Swapping side chains in a minibinder against 4-hydroxybenzoyl-CoA thioesterase

The target, 4-hydroxybenzoyl-CoA thioesterase from Alcanivoracaceae: MRNAALKHADVTHANWAAQPQSLPVQYDLAEWQSLPYQLADRTYEHRIETYLKDSNAYTNTYFARYFEWQGVCREAWFFKCVSADMLQDKGVFITKAAHNDYVQETFPFQTIRGQVNTALVKNASFYILFRFSNAETGELVSGGYQQIVFADLNRRICRLPADVLETVRRYEVPLIV

The starting minibinder, 71 residues long: SREIRRALRRIARLARSGRVRFSIYIGFDDPYIVLRIRFRNGTFDVPFQFRFYTREEVDEFLDALDAALRR

Co-folded model of the target and the binder:
Amino acid sequence: MRNAALKHADVTHANWAAQPQSLPVQYDLAEWQSLPYQLADRTYEHRIETYLKDSNAYTNTYFARYFEWQGVCREAWFFKCVSADMLQDKGVFITKAAHNDYVQETFPFQTIRGQVNTALVKNASFYILFRFSNAETGELVSGGYQQIVFADLNRRICRLPADVLETVRRYEVPLIV
Amino acid sequence: SREIRRALRRIARLARSGRVRFSIYIGFDDPYIVLRIRFRNGTFDVPFQFRFYTREEVDEFLDALDAALRR
């Protein structure tokens, strides 16, 4: 299935400035730092400490680590704030996309403050928004999102339970005035 | 591959040009994993796009990217 002297997905030059975005353009998150997070009813906060072992889990690197931080924050938020049973008997969450914008390098032995909100919350899908900052300096180190879709145990898209959806909406950042 | 290494060298040059925002997007479009690396500022927006079949290929590429951007 995979293998080739030539990777299938080599291409260097899709011009995003000329391409229509498949999501609403606010999901491009080029402007994630300017989103009106203060208008959300709630923001979930999670702290992550970095260590040497976390920095080399993939033989390098803070790039992969930022996506791991997203995963940790997403699961902590959902378990603690949304549903402690993780909806295991009702379905599965599918990550359709993940994105991270790298602002500042991080190093072992730092405390990272992660903040979680949601966006474009719909009956079977929503975006989770992430902001990461250095807890000691307050400086932003990255931000990004994950596109989440809920599916039943046969992997067919289905509605989230109403109470879960209501709770997810309390973290929602309004993207349009 | 040779095309991947060429792309990584170009990415490294763009990353060193200062005042350029850098981002990574990973999209799961079964059976593919689409990876986009985007460099932009106020005057340009340069994306690189790759398509992989496995997470191992993505991890290997990200390792190579990190090495290229570090020096």

The site centred on the target strand from Thr95 to Tyr102. The binder's first strand ran alongside it, with Phe22, Ile24, Ile26 and Phe28 making backbone hydrogen bonds to target Tyr102, Asn100, Ala98 and Lys96, respectively. Binder side chains also covered target Phe63 and Phe67 on a neighbouring helix. All structures here, and the effects of every swap, were computed rather than measured. Each variant was compared with the parent sequence, the best design up to that point.

Against the target, p.Arg36Trp/p.Phe52Asp/p.Asp59Val made for a much worse predicted binder. The binder shifted, its Trp36 only grazed target Leu23, and Asp52 lost the phenylalanine's faint contact with target Ala9. Val59 stayed clear of the target. Such small contact changes did not explain the drop.

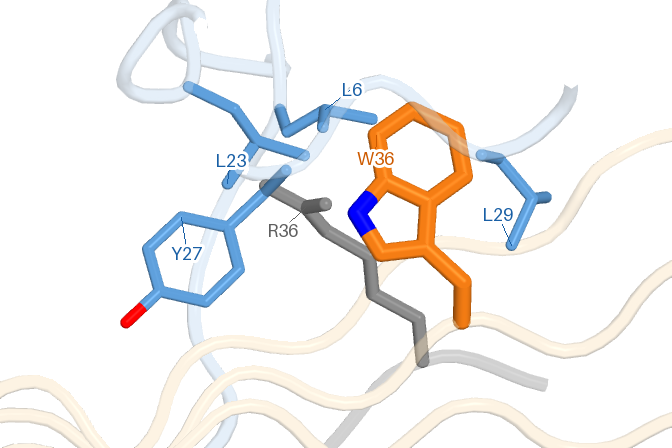
Binder p.Arg36Trp near target Leu23 and Tyr27, with the old binder laid onto the new pose, the old side chain gray, the new one orange and target residues blue. Here and below, any dashes link polar atoms that lie close in one sampled model; the text follows the consensus of the predictions, so the two can differ.

In the p.Tyr25His/p.Arg51Lys variant, predicted recognition of the target was about equal to the parent's. Binder Tyr25 had rested against target Ala97 and His99, whereas histidine hydrogen-bonded to target His99 and Tyr145. Lys51, like the arginine, merely brushed target His8 and Ala9. The salt bridge from binder Arg21 to target Asp101 disappeared, perhaps offsetting the new bonds.

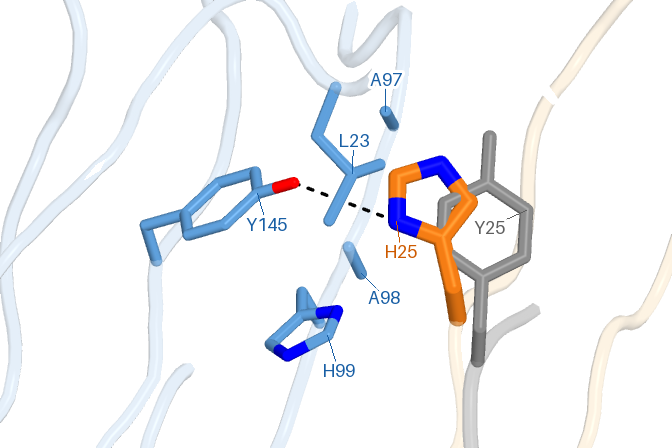
Binder p.Tyr25His beside target Ala97, His99 and Tyr145.

The swaps p.Ile24Gln/p.Glu57Ile/p.Asp63Tyr appeared highly detrimental to predicted binding, and the binder could not be placed reliably. Of the three, only binder Ile24 had held steady contacts, its side chain against target Phe67 and Tyr102. A polar amide among those rings was the likeliest culprit, though it was not tested alone.

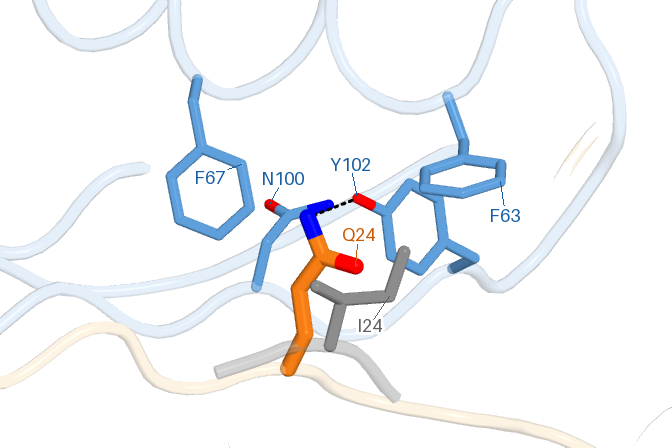
Binder p.Ile24Gln with target Phe63, Phe67 and Tyr102.

In this binder, p.Phe48Asn/p.Arg51Leu/p.Leu65Asp sharply reduced predicted binding and left no trustworthy model of the complex. Binder Leu65 had lain against target Phe63, while Phe48 and Arg51 had made little or no contact. Burying a carboxylate is costly, so Asp65 may have disturbed both interface and fold.

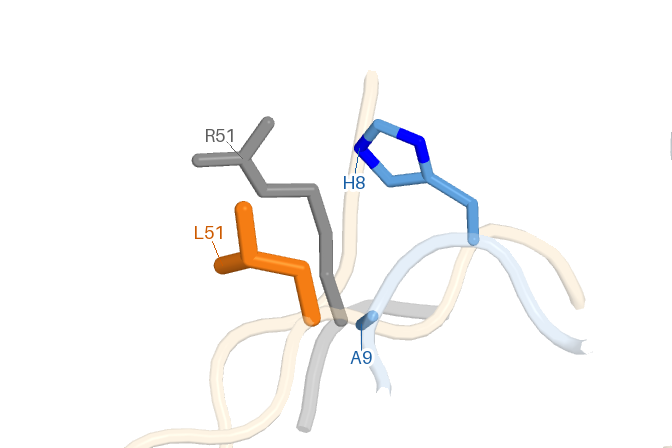
Binder p.Arg51Leu near target His8 and Ala9, with the variant laid onto the earlier pose.

The swaps p.Arg36Tyr/p.Asp59Val/p.Asp66Tyr made for a far weaker binder in the prediction, again with uncertain placement. Only binder Asp66 had steadily touched the target, at Phe63, where tyrosine may have been too bulky. However, the first variant had also carried Val59 and lacked Arg36, so either could have contributed.

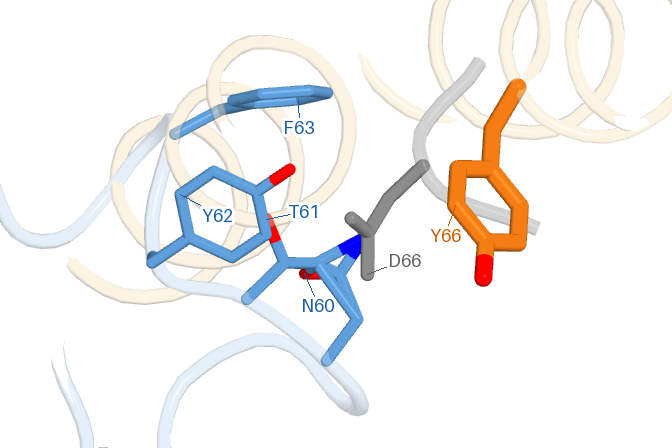
Binder p.Asp66Tyr near target Tyr62 and Phe63, with the variant laid onto the earlier pose.

With p.Ile26Leu/p.Phe28Tyr/p.Arg38His, modelled recognition was much poorer than in the parent sequence. Binder positions 26 and 28 kept their backbone bonds but lost their packing, the former on target Phe67 and the latter on target Thr95 and Lys96. Position 38 remained out of contact. The binder also moved, losing its hold on target Tyr62, Phe63 through Asp66, and Asp101 through Arg21. Strand pairing alone seemed insufficient.

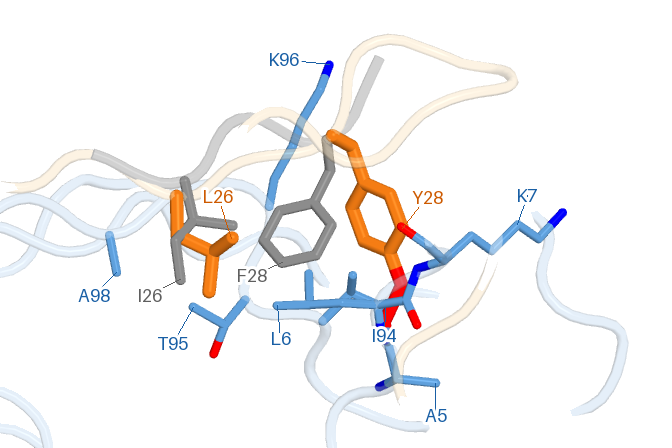
Binder p.Ile26Leu and p.Phe28Tyr near target Thr95, Lys96 and Ala98, with the old binder laid onto the new pose.

The combination p.Glu3Leu/p.Ser23Arg/p.Arg36Gln appeared very harmful to computed binding. Binder Arg23 kept the serine's contacts with target His99 and Asp101 and even added a salt bridge to the latter. Gln36 skimmed target Gln19, and Leu3 made no steady contact. The contacts offered no explanation, although every variant lacking Arg36 had fared badly.

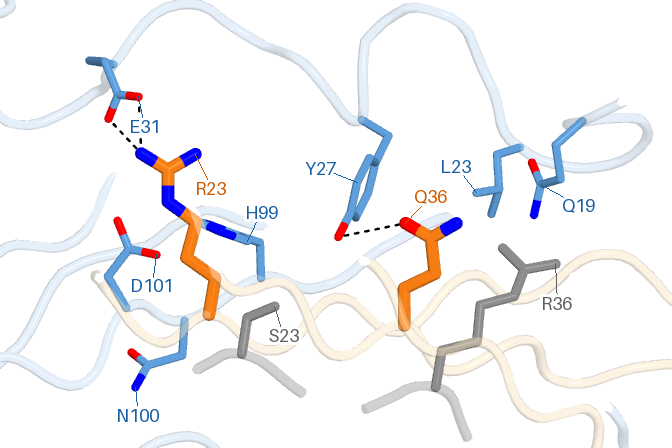
Binder p.Ser23Arg and p.Arg36Gln with target Gln19, His99 and Asp101.

In this binder, p.Phe22Met/p.Pro31Asp/p.Arg51Lys boosted predicted binding. Binder Met22, flexible and still nonpolar, preserved the ring's packing on target Phe63 and Tyr102. Lys51 now lay against target Asp10 and formed a backbone bond with it, Phe28 gained a further bond to target Lys96, and Asp31 stayed off the target. No swap could take sole credit, and Lys51 had already appeared in a neutral variant. This design became the parent sequence.

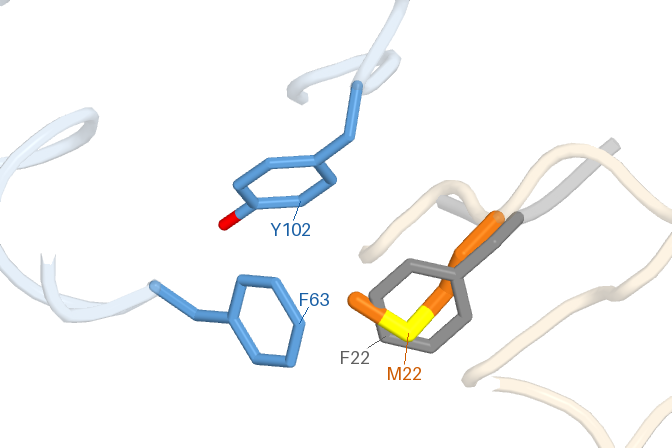
Binder p.Phe22Met with target Phe63 and Tyr102.

Against the target, p.Ile24Leu/p.Phe48Arg/p.Phe50Ile made for a worse binder in the model. Binder Leu24 kept the isoleucine's contacts and also reached target Phe63, while Ile50 still touched target Val11. Phe48 had been lying on target His13, which arginine scarcely met, and binder Phe61 left target Leu6. Weaker packing near the target's N-terminus may have been responsible.

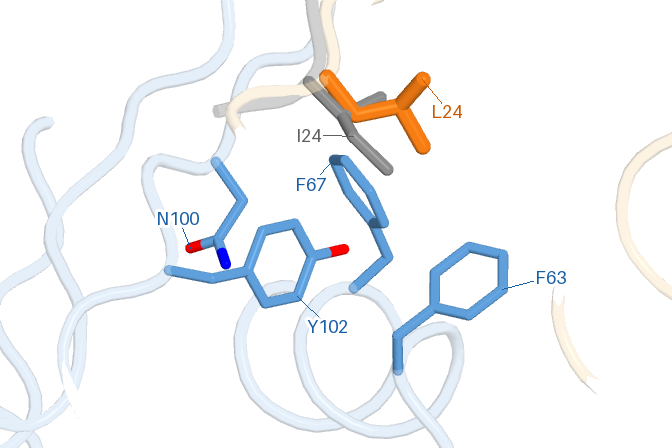
Binder p.Ile24Leu among target Phe63, Phe67 and Tyr102.

In the p.Ile26Leu/p.Asp30Ala variant, predicted recognition roughly matched the parent's. Binder Leu26 retained both the packing on target Phe67 and the backbone bond to Ala98, and Ala30 gave up only a marginal contact with target Lys96. Leucine therefore seemed tolerable here, suggesting that the earlier drop with Leu26 had involved Tyr28 or His38.

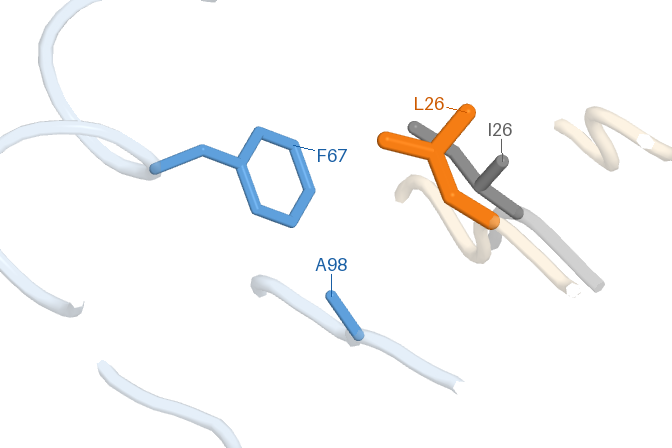
Binder p.Ile26Leu with target Phe67 and Ala98.

The swaps p.Tyr25Glu/p.Asp45Glu/p.Arg70Lys appeared largely inconsequential for predicted binding. Binder Glu25 traded contacts with target Ser22 and Ala97 for hydrogen bonds to His99 and Tyr145, as histidine had made. Lys70 kept part of the arginine's network, including bonds to target Asn60, and Glu45 lost a faint contact with target Trp16. The binder shifted away from target Ala9 and Thr12, so gains and losses may have cancelled.

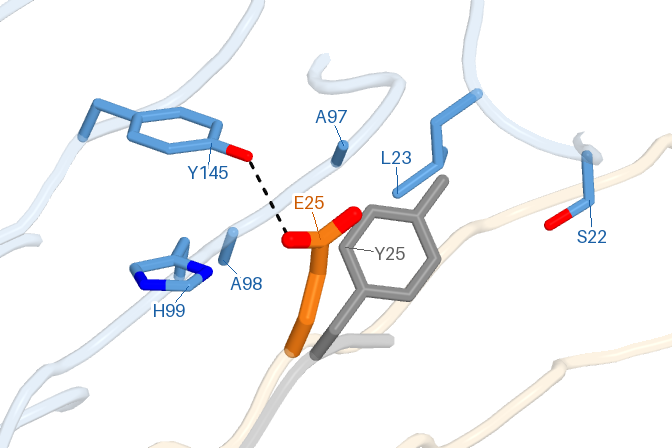
Binder p.Tyr25Glu with target Ser22, His99 and Tyr145.

In this binder, p.Arg21Tyr/p.Ile26His greatly reduced expected binding, and no dependable placement emerged. Binder Arg21 had been resting on target Tyr102 and Val103, and Ile26 on target Phe67. Removing a positive charge near target Asp101 could have hurt, as could setting a polar ring where isoleucine and leucine had both fitted.

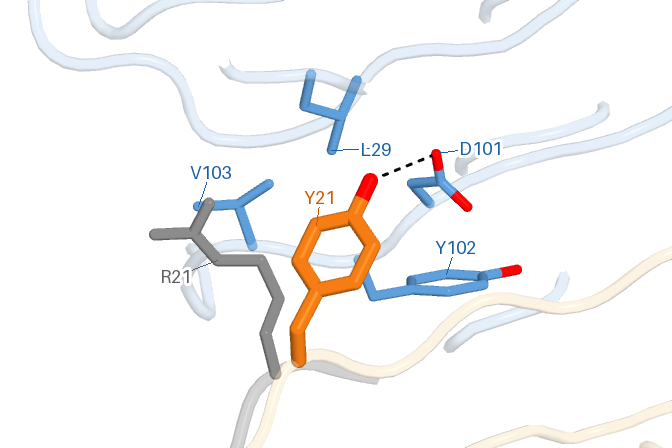
Binder p.Arg21Tyr near target Asp101, Tyr102 and Val103.

The pair p.Glu57Ala/p.Glu60Gln made for an essentially unchanged predicted binder. The binder's glutamates had touched target Ala5 and Arg2, respectively, and neither replacement did. The binder shifted and also let go of target Leu6 and Ala9, suggesting that these peripheral contacts were dispensable.

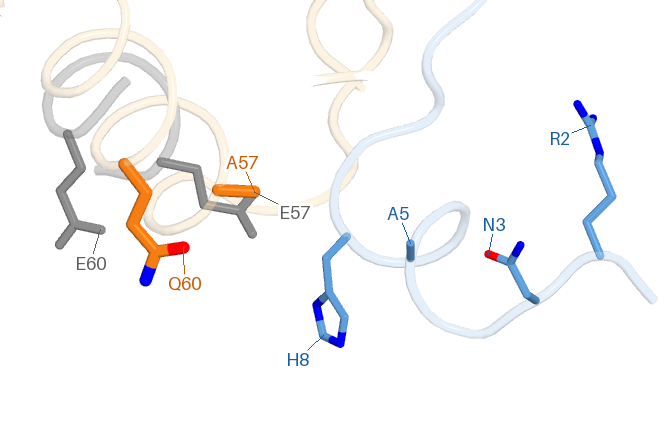
Binder p.Glu57Ala and p.Glu60Gln near target Arg2 and Ala5.

In the p.Phe50His/p.Phe61Leu/p.Arg70Val variant, computed recognition fell far below the parent's. Binder Arg70 had hydrogen-bonded to target Thr59, Asn60 and Thr61, which the short, nonpolar valine could not do. His50 exchanged packing on target Val11 for a bond to its backbone, Leu61 lost target Leu6, and the binder moved. Losing the polar network may have mattered, as may replacing both phenylalanines.

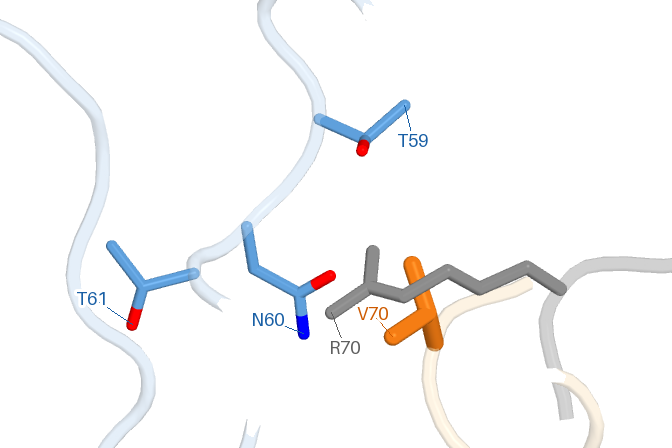
Binder p.Arg70Val near target Thr59, Asn60 and Thr61, with the old binder laid onto the new pose.

The pair p.Ala15Met/p.Asp63Asn appeared beneficial to predicted binding. Neither binder position steadily touched the target before or after, and the binder shifted, shedding contacts with target Ala9, Val11 and Thr12. The contacts did not account for the gain, which may have come through the binder's own fold. Both swaps were kept.

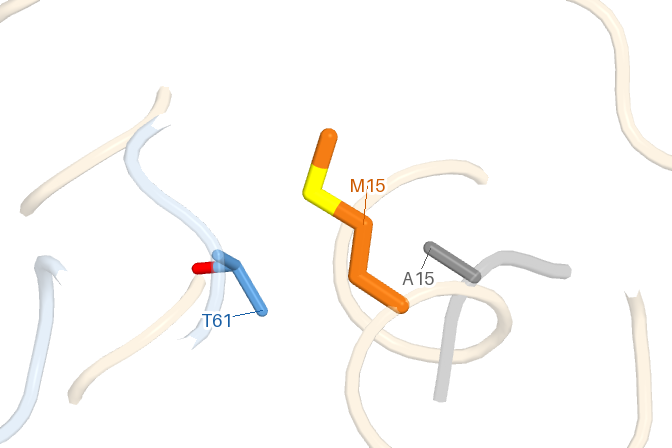
Binder p.Ala15Met with target Thr61.

This last variant was the best overall. It carried p.Ala15Met/p.Phe22Met/p.Pro31Asp/p.Arg51Lys/p.Asp63Asn, had a confidently modelled interface and was predicted to bind better than the starting design.

Its sequence was: SREIRRALRRIARLMRSGRVRMSIYIGFDDDYIVLRIRFRNGTFDVPFQFKFYTREEVDEFLNALDAALRR

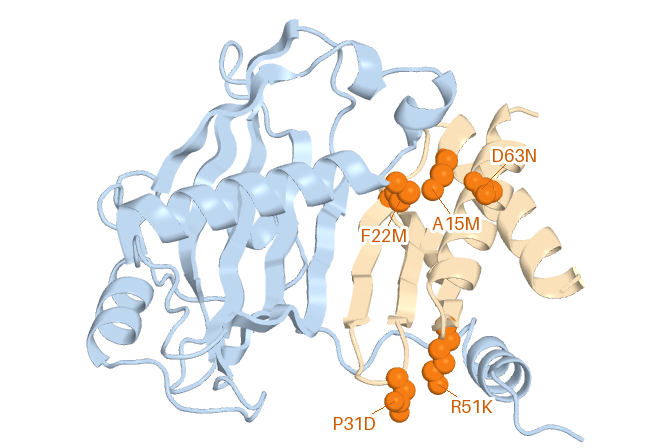
The final complex, with the target pale blue, the binder pale orange and the side chains that differ from the start as orange spheres.

The predictions favored a binder strand paired with target Lys96 to Tyr102 and backed by nonpolar side chains: methionine or phenylalanine at binder position 22 against target Tyr102, isoleucine at 24 among Phe63, Phe67 and Tyr102, isoleucine or leucine at 26 on Phe67, and phenylalanine at 28 on Thr95 and Lys96. Binder position 25, facing target His99, accepted tyrosine, histidine or glutamate. In the final model, binder Arg21 and Arg40 formed salt bridges with target Asp101, while contacts near the target's N-terminus had varied throughout.

Because swaps always came in groups, the cautions were tentative. The predictions favored avoiding polar residues at binder positions 24, 26 and 65, retaining Arg36 and the phenylalanines at 48 and 50, and keeping a long, basic side chain at 70.